# Stepwise mutation of a minibinder against mL53

The target was the large ribosomal subunit protein mL53, and the binder was a 66-residue minibinder.

Target sequence: MGQLGVALRTLRSNVNLFRAIAKCQVAFDPYDYRSVSAREFLRRVNSPRVRRANPRLVVEATVRDGGGSGGAELVISFLDGRTLTLQPLDVDVKTIEREIALNIPVLTIYKLFEEETSGSAGFKG

Starting binder sequence: DPDYSPEIQKVAEMIYVLFMEMDEQKRADPGIVSQTESLLDRLRQLDPELGDQFRSFFEKRVRRYQ

Co-folded model of the target and the binder:
Amino acid sequence: MGQLGVALRTLRSNVNLFRAIAKCQVAFDPYDYRSVSAREFLRRVNSPRVRRANPRLVVEATVRDGGGSGGAELVISFLDGRTLTLQPLDVDVKTIEREIALNIPVLTIYKLFEEETSGSAGFKG
Amino acid sequence: DPDYSPEIQKVAEMIYVLFMEMDEQKRADPGIVSQTESLLDRLRQLDPELGDQFRSFFEKRVRRYQ
Repeated sequence: MGQLGVALRTLRSNVNLFRAIAKCQVAFDPYDYRSVSAREFLRRVNSPRVRRANPRLVVEATVRDGGGSGGAELVISFLDGRTLTLQPLDVDVKTIEREIALNIPVLTIYKLFEEETSGSAGFKG
Repeated sequence: DPDYSPEIQKVAEMIYVLFMEMDEQKRADPGIVSQTESLLDRLRQLDPELGDQFRSFFEKRVRRYQ
């Protein structure tokens, strides 16, 4: 799977990953060092590049009062309504993006490609 | 709103990743094409309708970059 491995690396560094996502809910304890990557993920998803690639992406952030041990949680809602819940403790943001990329539902993939074929842009919202 | 088996999910995700790589390179790289064709054959074995739909998407992409 050499080409698949290269493609996964490219996808993780590419804003196209976020085109598959309807909503990101990010909760983290800002004093918990294990949650640094959740904060970095939040920064990336709010970047101008991602906003241009997916203007309808909804991002919600919640600060946990965990006193440095509250961790983090991400709830990723895909275009088809299915969700992925991650608790990224002491992992880097690339690992978060890889987990999202490996869990994109079939119906979300179909919707992305169907919209491209029809020439109709956008996420119904 | 069909529930797809885990194997179908995994194969479809691999195809998606390879499509995105083709788009990034703006080329129908022979290695990517060959690997995608194998996955499309597998997908059609698992779900003929979905496999045919994904193959149609694939053929449009290959033509676009040829």

All structures and all effects described here come from computation, not from experiments.

## 1. Aspartate 3 to glutamate

Round 1 tested a single mutation, aspartate 3 to glutamate, in the binder's N-terminal loop. Predicted binding was essentially unchanged, and the starting design remained the current lead. Asp3 formed a salt bridge with target Arg82, and Glu3 formed the same one. The likely reason for the neutral result is that both side chains carry a negative charge, which suits an arginine partner. Small losses nearby, including a hydrogen bond from the backbone of binder Pro2 to Arg82, did not shift the overall result.

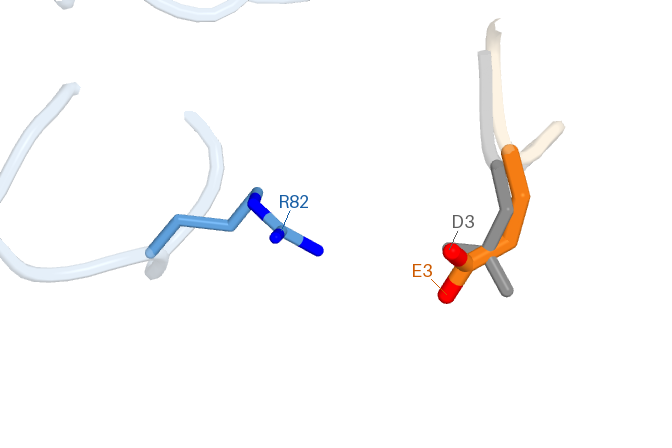
Close-up of aspartate 3 to glutamate beside target Arg82, with the old side chain in gray, the new one in orange and the target's residues in blue. Each close-up shows one of several predicted models, with close polar atoms joined by dashes; the discussion ignores those that don't recur across predictions.

## 2. Glutamate 13 to glutamine

Round 2 tested glutamate 13 to glutamine, on the first helix. The calculation favored the mutation, and it was carried forward into the current lead. Glu13 had lain against target Leu102, Asn103 and Ile104, with its side chain hydrogen-bonded to the backbone of Ile104. Gln13 reached the backbone of both Leu102 and Ile104 and kept its contact with Asn103. Glutamine is about the same size as glutamate but uncharged, so a plausible reading is that this site rewards a polar side chain that can hydrogen-bond without bringing a negative charge. Some contacts elsewhere were lost, among them one between binder Leu18 and target Leu4.

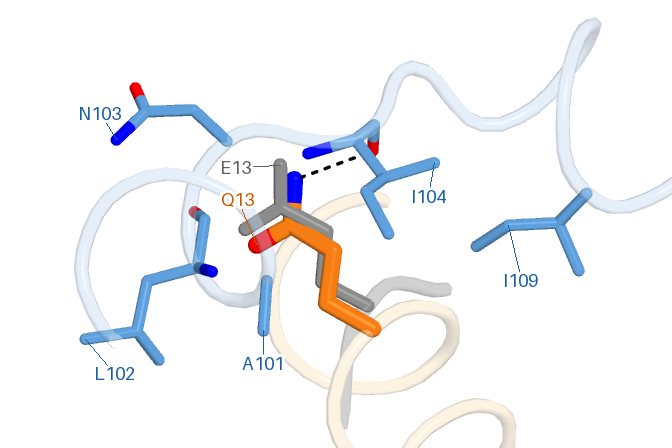
Close-up of glutamate 13 to glutamine, with target Ala101, Leu102, Asn103, Ile104 and Ile109.

## 3. Aspartate 1 to serine and glutamine 9 to isoleucine

Round 3 combined aspartate 1 to serine, at the start of the N-terminal loop, with glutamine 9 to isoleucine, on helix 1. The calculation disfavored the pair, and the current lead was kept. Asp1 had rested against target Leu107, whereas Ser1 made only marginal contact with Asp80, Arg82 and Leu107. At position 9, both the old and new side chains touched target Val106. The weaker contact of the smaller serine may have contributed, but the two mutations were not separated, so neither can be blamed with certainty.

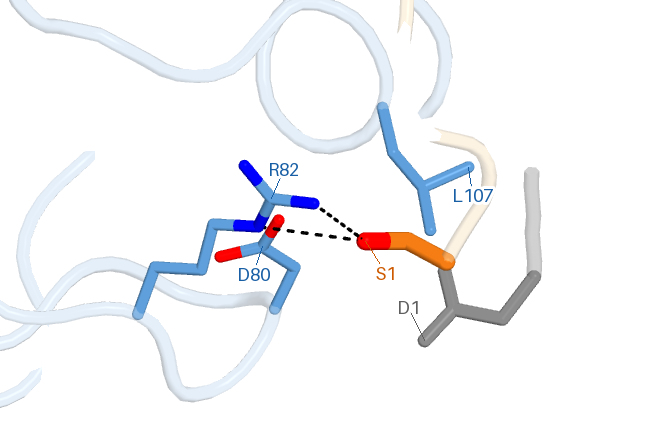
Close-up of aspartate 1 to serine, with target Asp80, Arg82 and Leu107.

## 4. Alanine 12 to valine and tyrosine 16 to glutamine

Round 4 paired alanine 12 to valine with tyrosine 16 to glutamine, both on helix 1. Predicted binding was reduced, so neither mutation was adopted. Val12 kept the contact with target Val106 and added one with Ile109. Tyr16 had touched target Ile104, Ile109 and Phe113 while its side chain hydrogen-bonded to the backbone of target Asn16 and Leu17. Gln16 kept only Ile109 and Phe113. The binder also shifted on the target, losing the salt bridge between its Asp3 and Arg82. Glutamine has no aromatic ring to offer these largely nonpolar neighbors, which may explain part of the loss, although the shift and the second mutation blur the picture.

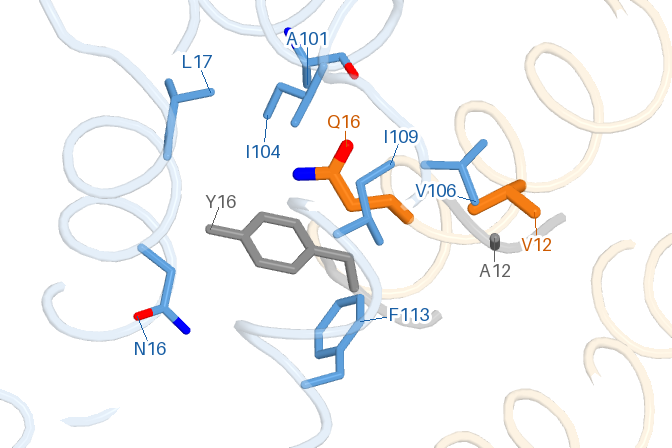
Close-up of tyrosine 16 to glutamine and alanine 12 to valine, with target Asn16, Leu17, Ala101, Ile104, Val106, Ile109 and Phe113.

## 5. Methionine 14 to phenylalanine and phenylalanine 57 to leucine

Round 5 joined methionine 14 to phenylalanine, on helix 1, with phenylalanine 57 to leucine, on helix 3. The modelled interaction became weaker, and the current lead stood. The listed contacts hardly changed: position 14 touched target Leu4 before and after, and position 57 touched Tyr110, Phe113 and Glu114 in both models. One possibility is that leucine, lacking an aromatic ring, was a poorer neighbor for Tyr110 and Phe113. The contacts do not prove this, and Phe14 may have mattered as well.

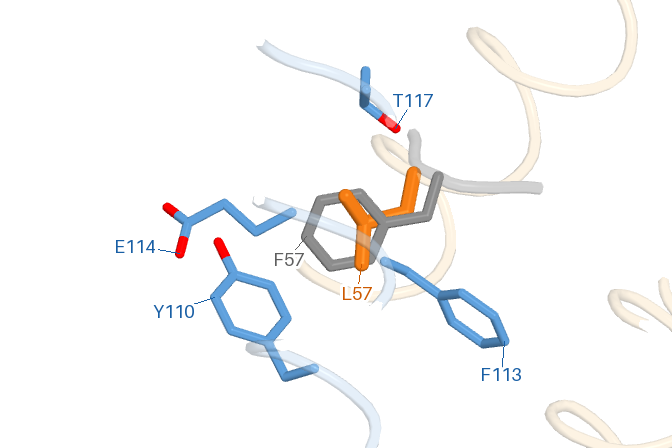
Close-up of phenylalanine 57 to leucine, with target Tyr110, Phe113, Glu114 and Thr117.

## 6. Leucine 39 to alanine and phenylalanine 54 to alanine

Round 6 placed alanine at two positions: leucine 39, on helix 2, and phenylalanine 54, on helix 3. The calculation disfavored the change, and both original residues were retained. Leu39 had touched target Leu4, but Ala39 had no lasting contact with the target. Phe54 had covered Ile109 and Tyr110, and Ala54 reached only Tyr110. Both mutations removed nonpolar surface, which probably weakened the predicted interaction, though their shares cannot be told apart. New contacts from binder Gln13, Ile15 and Leu50 did not make up the difference.

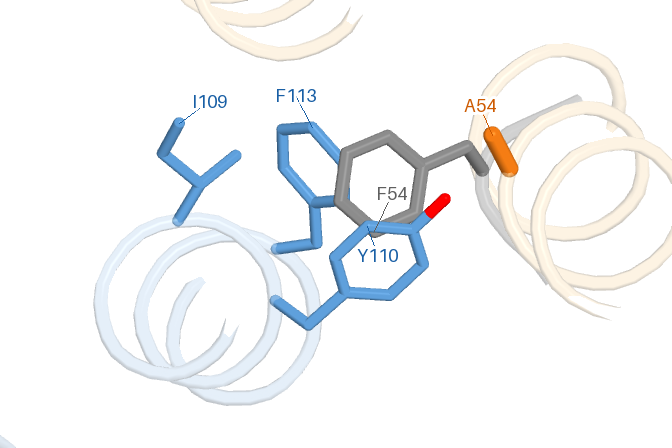
Close-up of phenylalanine 54 to alanine, with target Ile109, Tyr110 and Phe113.

## 7. Phenylalanine 57 to isoleucine and lysine 60 to threonine

Round 7 tested phenylalanine 57 to isoleucine together with lysine 60 to threonine, both on helix 3. Predicted binding fell sharply, and the current lead was unchanged. Phe57 had touched target Tyr110, Phe113 and Glu114; Ile57 kept Phe113 and gained Thr117 but lost the other two. Lys60 had lain against Thr117, while Thr60 made no stable contact. The likely cause is lost side-chain surface, including an aromatic ring, but the contribution of each position remains unknown.

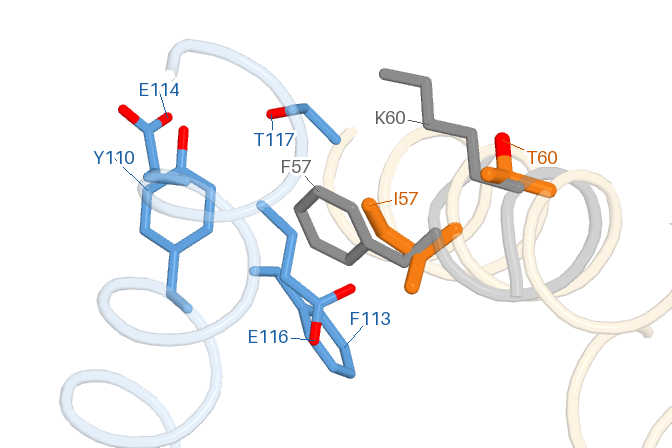
Close-up of phenylalanine 57 to isoleucine and lysine 60 to threonine, with target Tyr110, Phe113, Glu114, Glu116 and Thr117.

## 8. Tyrosine 16 to tryptophan and valine 17 to glutamate

Round 8 combined tyrosine 16 to tryptophan with valine 17 to glutamate, neighbors on helix 1. The calculation strongly disfavored the pair, which was not carried forward. Tyr16 had the contacts described in round 4, and Val17 lay against target Ala7, Leu8 and Leu11. The variant gave no reliable placement on the target, so its new contacts cannot be described. A charged glutamate is poorly suited to the nonpolar surroundings of position 17, which is one plausible reason, but the effect of Trp16 was not isolated.

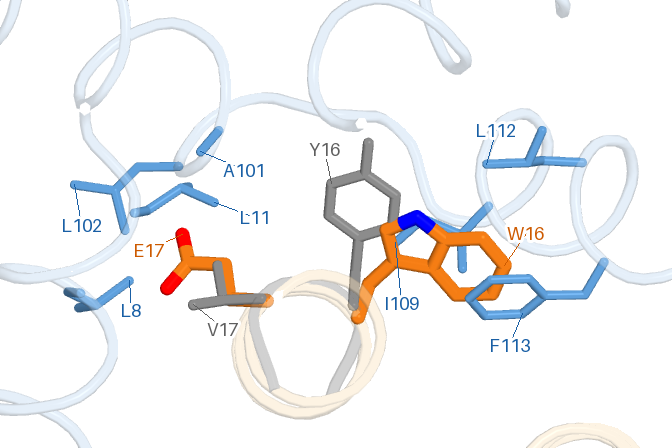
Close-up of tyrosine 16 to tryptophan and valine 17 to glutamate, laid onto the earlier design's pose, with target Leu8, Leu11, Ala101, Leu102, Ile109, Leu112 and Phe113.

## 9. Glutamine 9 to isoleucine and tyrosine 16 to phenylalanine

Round 9 tested glutamine 9 to isoleucine with tyrosine 16 to phenylalanine, both on helix 1. Predicted binding was improved, and both mutations entered the current lead. Ile9 touched target Val106, as Gln9 had. Phe16 gave up the side-chain hydrogen bonds of Tyr16 to the backbone of target Asn16 and Leu17, but it contacted Leu17, Ala20, Ile104, Ile109 and Phe113. Nonpolar side chains at both positions probably matched these mostly nonpolar neighbors better, although the gain belongs to the pair. New salt bridges also appeared from binder Glu21 to target Arg12 and from binder Glu24 to target Arg49.

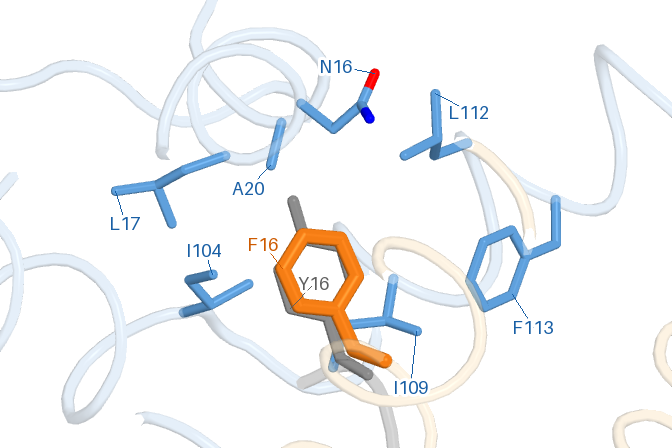
Close-up of tyrosine 16 to phenylalanine, with target Asn16, Leu17, Ala20, Ile104, Ile109, Leu112 and Phe113.

## 10. Glutamine 13 to glutamate and lysine 60 to alanine

Round 10 returned position 13 on helix 1 from glutamine to glutamate and changed lysine 60 to alanine on helix 3. The modelled interaction became much weaker, and the current lead was kept. Gln13 had hydrogen-bonded through its side chain to the backbone of target Leu102 and Ile104, and Lys60 had done likewise with the backbone of Thr117. No dependable arrangement was predicted for the variant, so there were no new contacts to compare. Restoring the negative charge at position 13 may have hurt, in keeping with round 2, but alanine also removed the reach of Lys60.

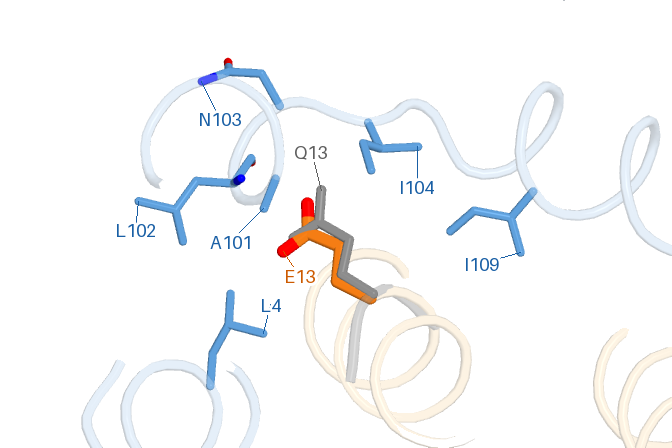
Close-up of glutamine 13 to glutamate, laid onto the earlier design's pose, with target Leu4, Ala101, Leu102, Asn103, Ile104 and Ile109.

## 11. Glutamine 13 to asparagine and glutamate 24 to aspartate

Round 11 shortened two side chains on helix 1: glutamine 13 to asparagine and glutamate 24 to aspartate. Predicted binding was greatly reduced, and neither mutation was adopted. Asn13 kept a hydrogen bond to the backbone of target Ile104 but lost the one to Leu102. Asp24 lost the salt bridge of Glu24 with target Arg49 and came only loosely near Asn14. The shorter reach of both residues is a reasonable explanation, with their individual effects unresolved.

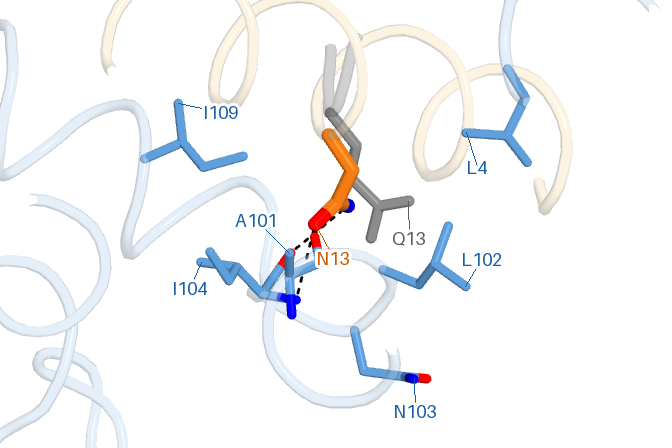
Close-up of glutamine 13 to asparagine, with target Leu4, Ala101, Leu102, Asn103, Ile104 and Ile109.

## 12. Aspartate 1 to glutamate and arginine 61 to glutamine

Round 12 paired aspartate 1 to glutamate, in the N-terminal loop, with arginine 61 to glutamine, on helix 3. The calculation strongly disfavored the combination, leaving the current lead in place. Glu1 reproduced the contacts of Asp1: a salt bridge with target Arg82, contact with Leu107 and an unfavorable closeness to Asp80. Arg61 had touched Phe113 and bridged to Glu116, despite sitting near the like-charged Arg19. Gln61 kept neither favorable contact and made only slight contact with Thr117. That loss probably contributed, though the mutations were tested together.

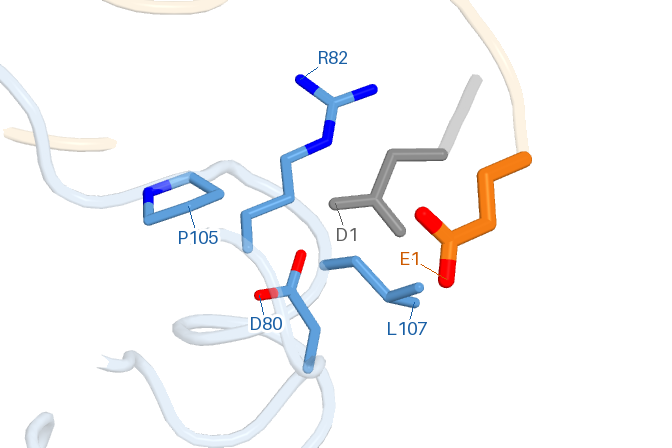
Close-up of aspartate 1 to glutamate, with target Asp80, Arg82, Pro105 and Leu107.

## 13. Valine 17 to phenylalanine and arginine 61 to tryptophan

Round 13 tested valine 17 to phenylalanine, on helix 1, with arginine 61 to tryptophan, on helix 3. The calculation favored the pair, and both mutations became part of the current lead. Val17 had touched target Ala7, Leu8 and Leu11; Phe17 instead met Thr10, Leu17, Ala101 and Ile104. Trp61 gave up the salt bridge with Glu116 but lay against Phe113, Glu116 and Thr117, and the closeness to Arg19 was gone. The larger aromatic surfaces may have outweighed the lost charge pairing, but this round did not show which mutation mattered more.

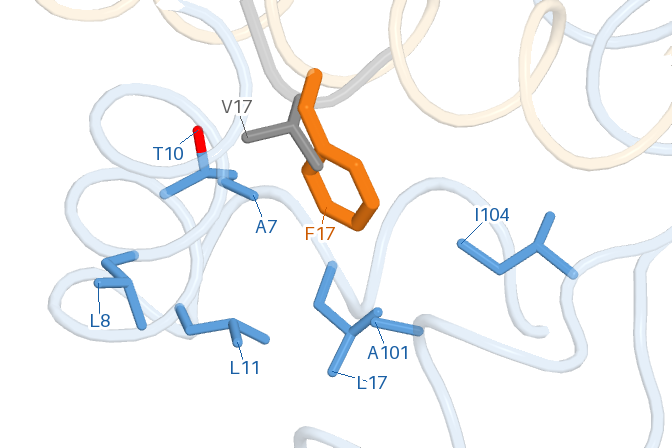
Close-up of valine 17 to phenylalanine, with target Ala7, Leu8, Thr10, Leu11, Leu17, Ala101 and Ile104.

## 14. Phenylalanine 16 to tryptophan and phenylalanine 19 to methionine

Round 14 combined phenylalanine 16 to tryptophan with phenylalanine 19 to methionine, both on helix 1. Predicted binding was reduced, and the two phenylalanines stayed in the current lead. Trp16 kept every contact of Phe16, with target Ala20, Ile104, Ile109, Leu112 and Phe113, and added Asn16. Met19 touched Phe113, as Phe19 had. The contacts therefore do not explain the decline.

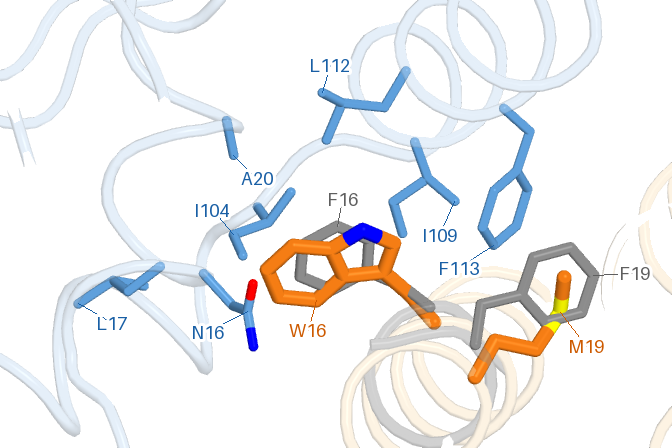
Close-up of phenylalanine 16 to tryptophan and phenylalanine 19 to methionine, with target Asn16, Leu17, Ala20, Ile104, Ile109, Leu112 and Phe113.

## 15. Glutamine 13 to leucine and methionine 14 to glutamine

Round 15 changed two adjacent residues on helix 1, glutamine 13 to leucine and methionine 14 to glutamine. The modelled interaction weakened greatly, and the current lead was retained. Gln13 had contacted target Leu102 and hydrogen-bonded to the backbone of Leu102 and Ile104, while Met14 had touched Gln3. The variant could not be placed with confidence, so its contacts are unknown. Leucine cannot form side-chain hydrogen bonds, which may account for some of the loss, but Gln14 was not tested separately.

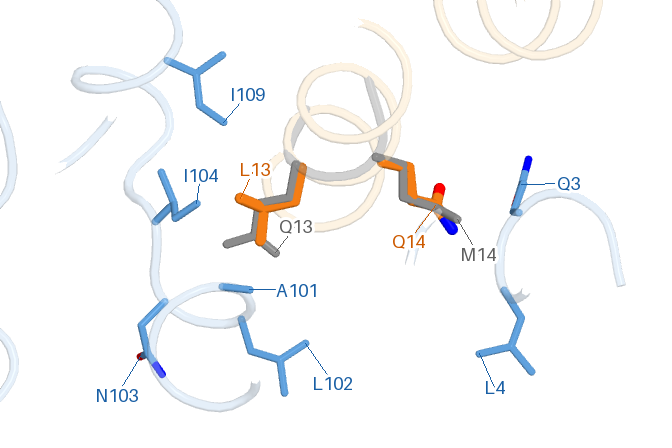
Close-up of glutamine 13 to leucine and methionine 14 to glutamine, laid onto the earlier design's pose, with target Gln3, Leu4, Ala101, Leu102, Asn103, Ile104 and Ile109.

## 16. Phenylalanine 17 to leucine

Round 16 tested phenylalanine 17 to leucine alone, on helix 1. Predicted binding was about the same, and the current lead kept Phe17. Phe17 had touched target Thr10, Leu17, Ala101 and Ile104, whereas Leu17 of the binder touched only Ala7. Binder Phe16 gained contact with the target's own Leu17, which may have offset some of the loss. Both side chains are nonpolar, consistent with position 17 accepting either.

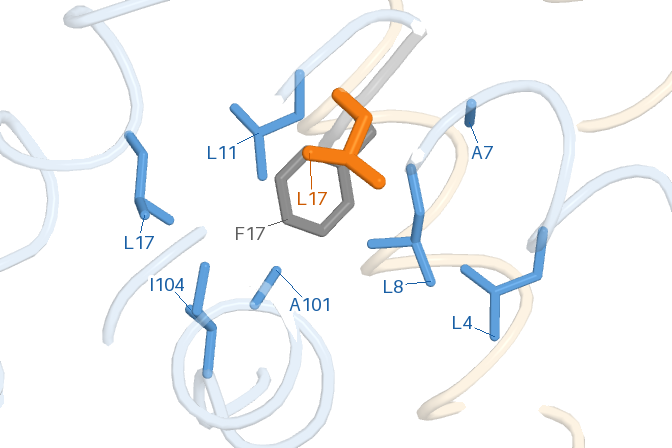
Close-up of phenylalanine 17 to leucine, with target Leu4, Ala7, Leu8, Leu11, Leu17, Ala101 and Ile104.

## 17. Glutamate 24 to aspartate

Round 17 tested glutamate 24 to aspartate alone, near the end of helix 1. The calculation found no meaningful difference, and Glu24 was kept. Glu24 had hydrogen-bonded to target Ser13, while Asp24 did so to target Asn16. Each side chain is acidic and found a polar partner, which probably explains the near-equal result. The loss of contact between binder Phe16 and target Ala20 had no evident effect.

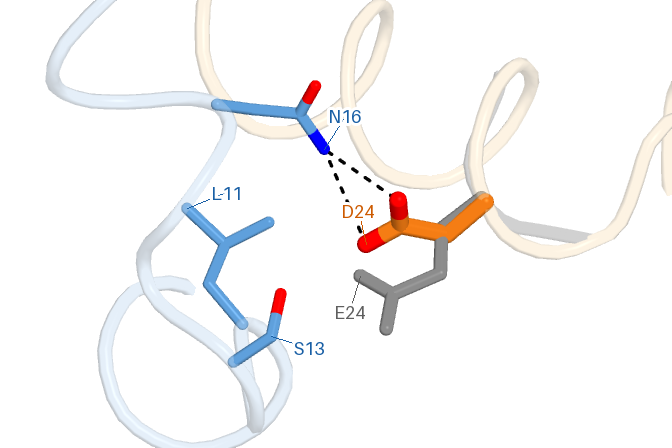
Close-up of glutamate 24 to aspartate, with target Leu11, Ser13 and Asn16.

## The final design

The best design was the lead from round 13, predicted to bind far better than the starting design. It carried glutamine 9 to isoleucine, glutamate 13 to glutamine, tyrosine 16 to phenylalanine, valine 17 to phenylalanine and arginine 61 to tryptophan.

Final binder sequence: DPDYSPEIIKVAQMIFFLFMEMDEQKRADPGIVSQTESLLDRLRQLDPELGDQFRSFFEKWVRRYQ

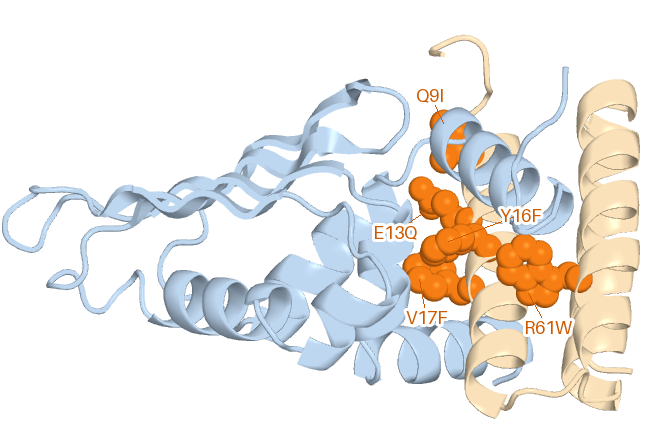
The whole final complex, with the target in pale blue, the binder in pale orange and the side chains that differ from the start shown as orange spheres.

## What this target wants from a binder

The predictions favor a largely nonpolar interface built from helices 1 and 3, with a few well-placed polar groups. On helix 1, Phe16 lies against target Ala20, Ile104, Ile109, Leu112 and Phe113. Glutamine and tryptophan there did worse, though always alongside another mutation. Position 17 accepts phenylalanine or leucine about equally, while glutamate appeared in a strongly disfavored pair. Ile9 touches Val106 and was favored together with Phe16, but not when paired with Ser1.

Position 13 calls for glutamine, whose side chain hydrogen-bonds to the backbone of target Leu102 and Ile104. Glutamine was favored over glutamate when tested alone. Asparagine, leucine and a return to glutamate all came in strongly disfavored pairs. For asparagine, the partner mutation, glutamate 24 to aspartate, was later neutral by itself, which points toward position 13, though in a different lead.

On helix 3, Phe54, Phe57 and Trp61 cover target Ile109, Tyr110 and Phe113 between them. The predictions favor keeping these side chains large and aromatic: alanine at 54, leucine or isoleucine at 57 and glutamine at 61 all belonged to losing pairs. Lys60, which lies against Thr117, is also best kept, since neither threonine nor alanine was part of a successful combination.

Acidic side chains suit the positions facing target arginines, and their exact length can matter little: aspartate and glutamate were equivalent at position 3, and again at position 24 in the final design. The main things to avoid are charge in the nonpolar surroundings of position 17, a negative charge or lost hydrogen bonding at position 13, and trimming the large side chains of helix 3. Contact lists alone are an imperfect guide, as round 14 kept its contacts and was still predicted to bind less well.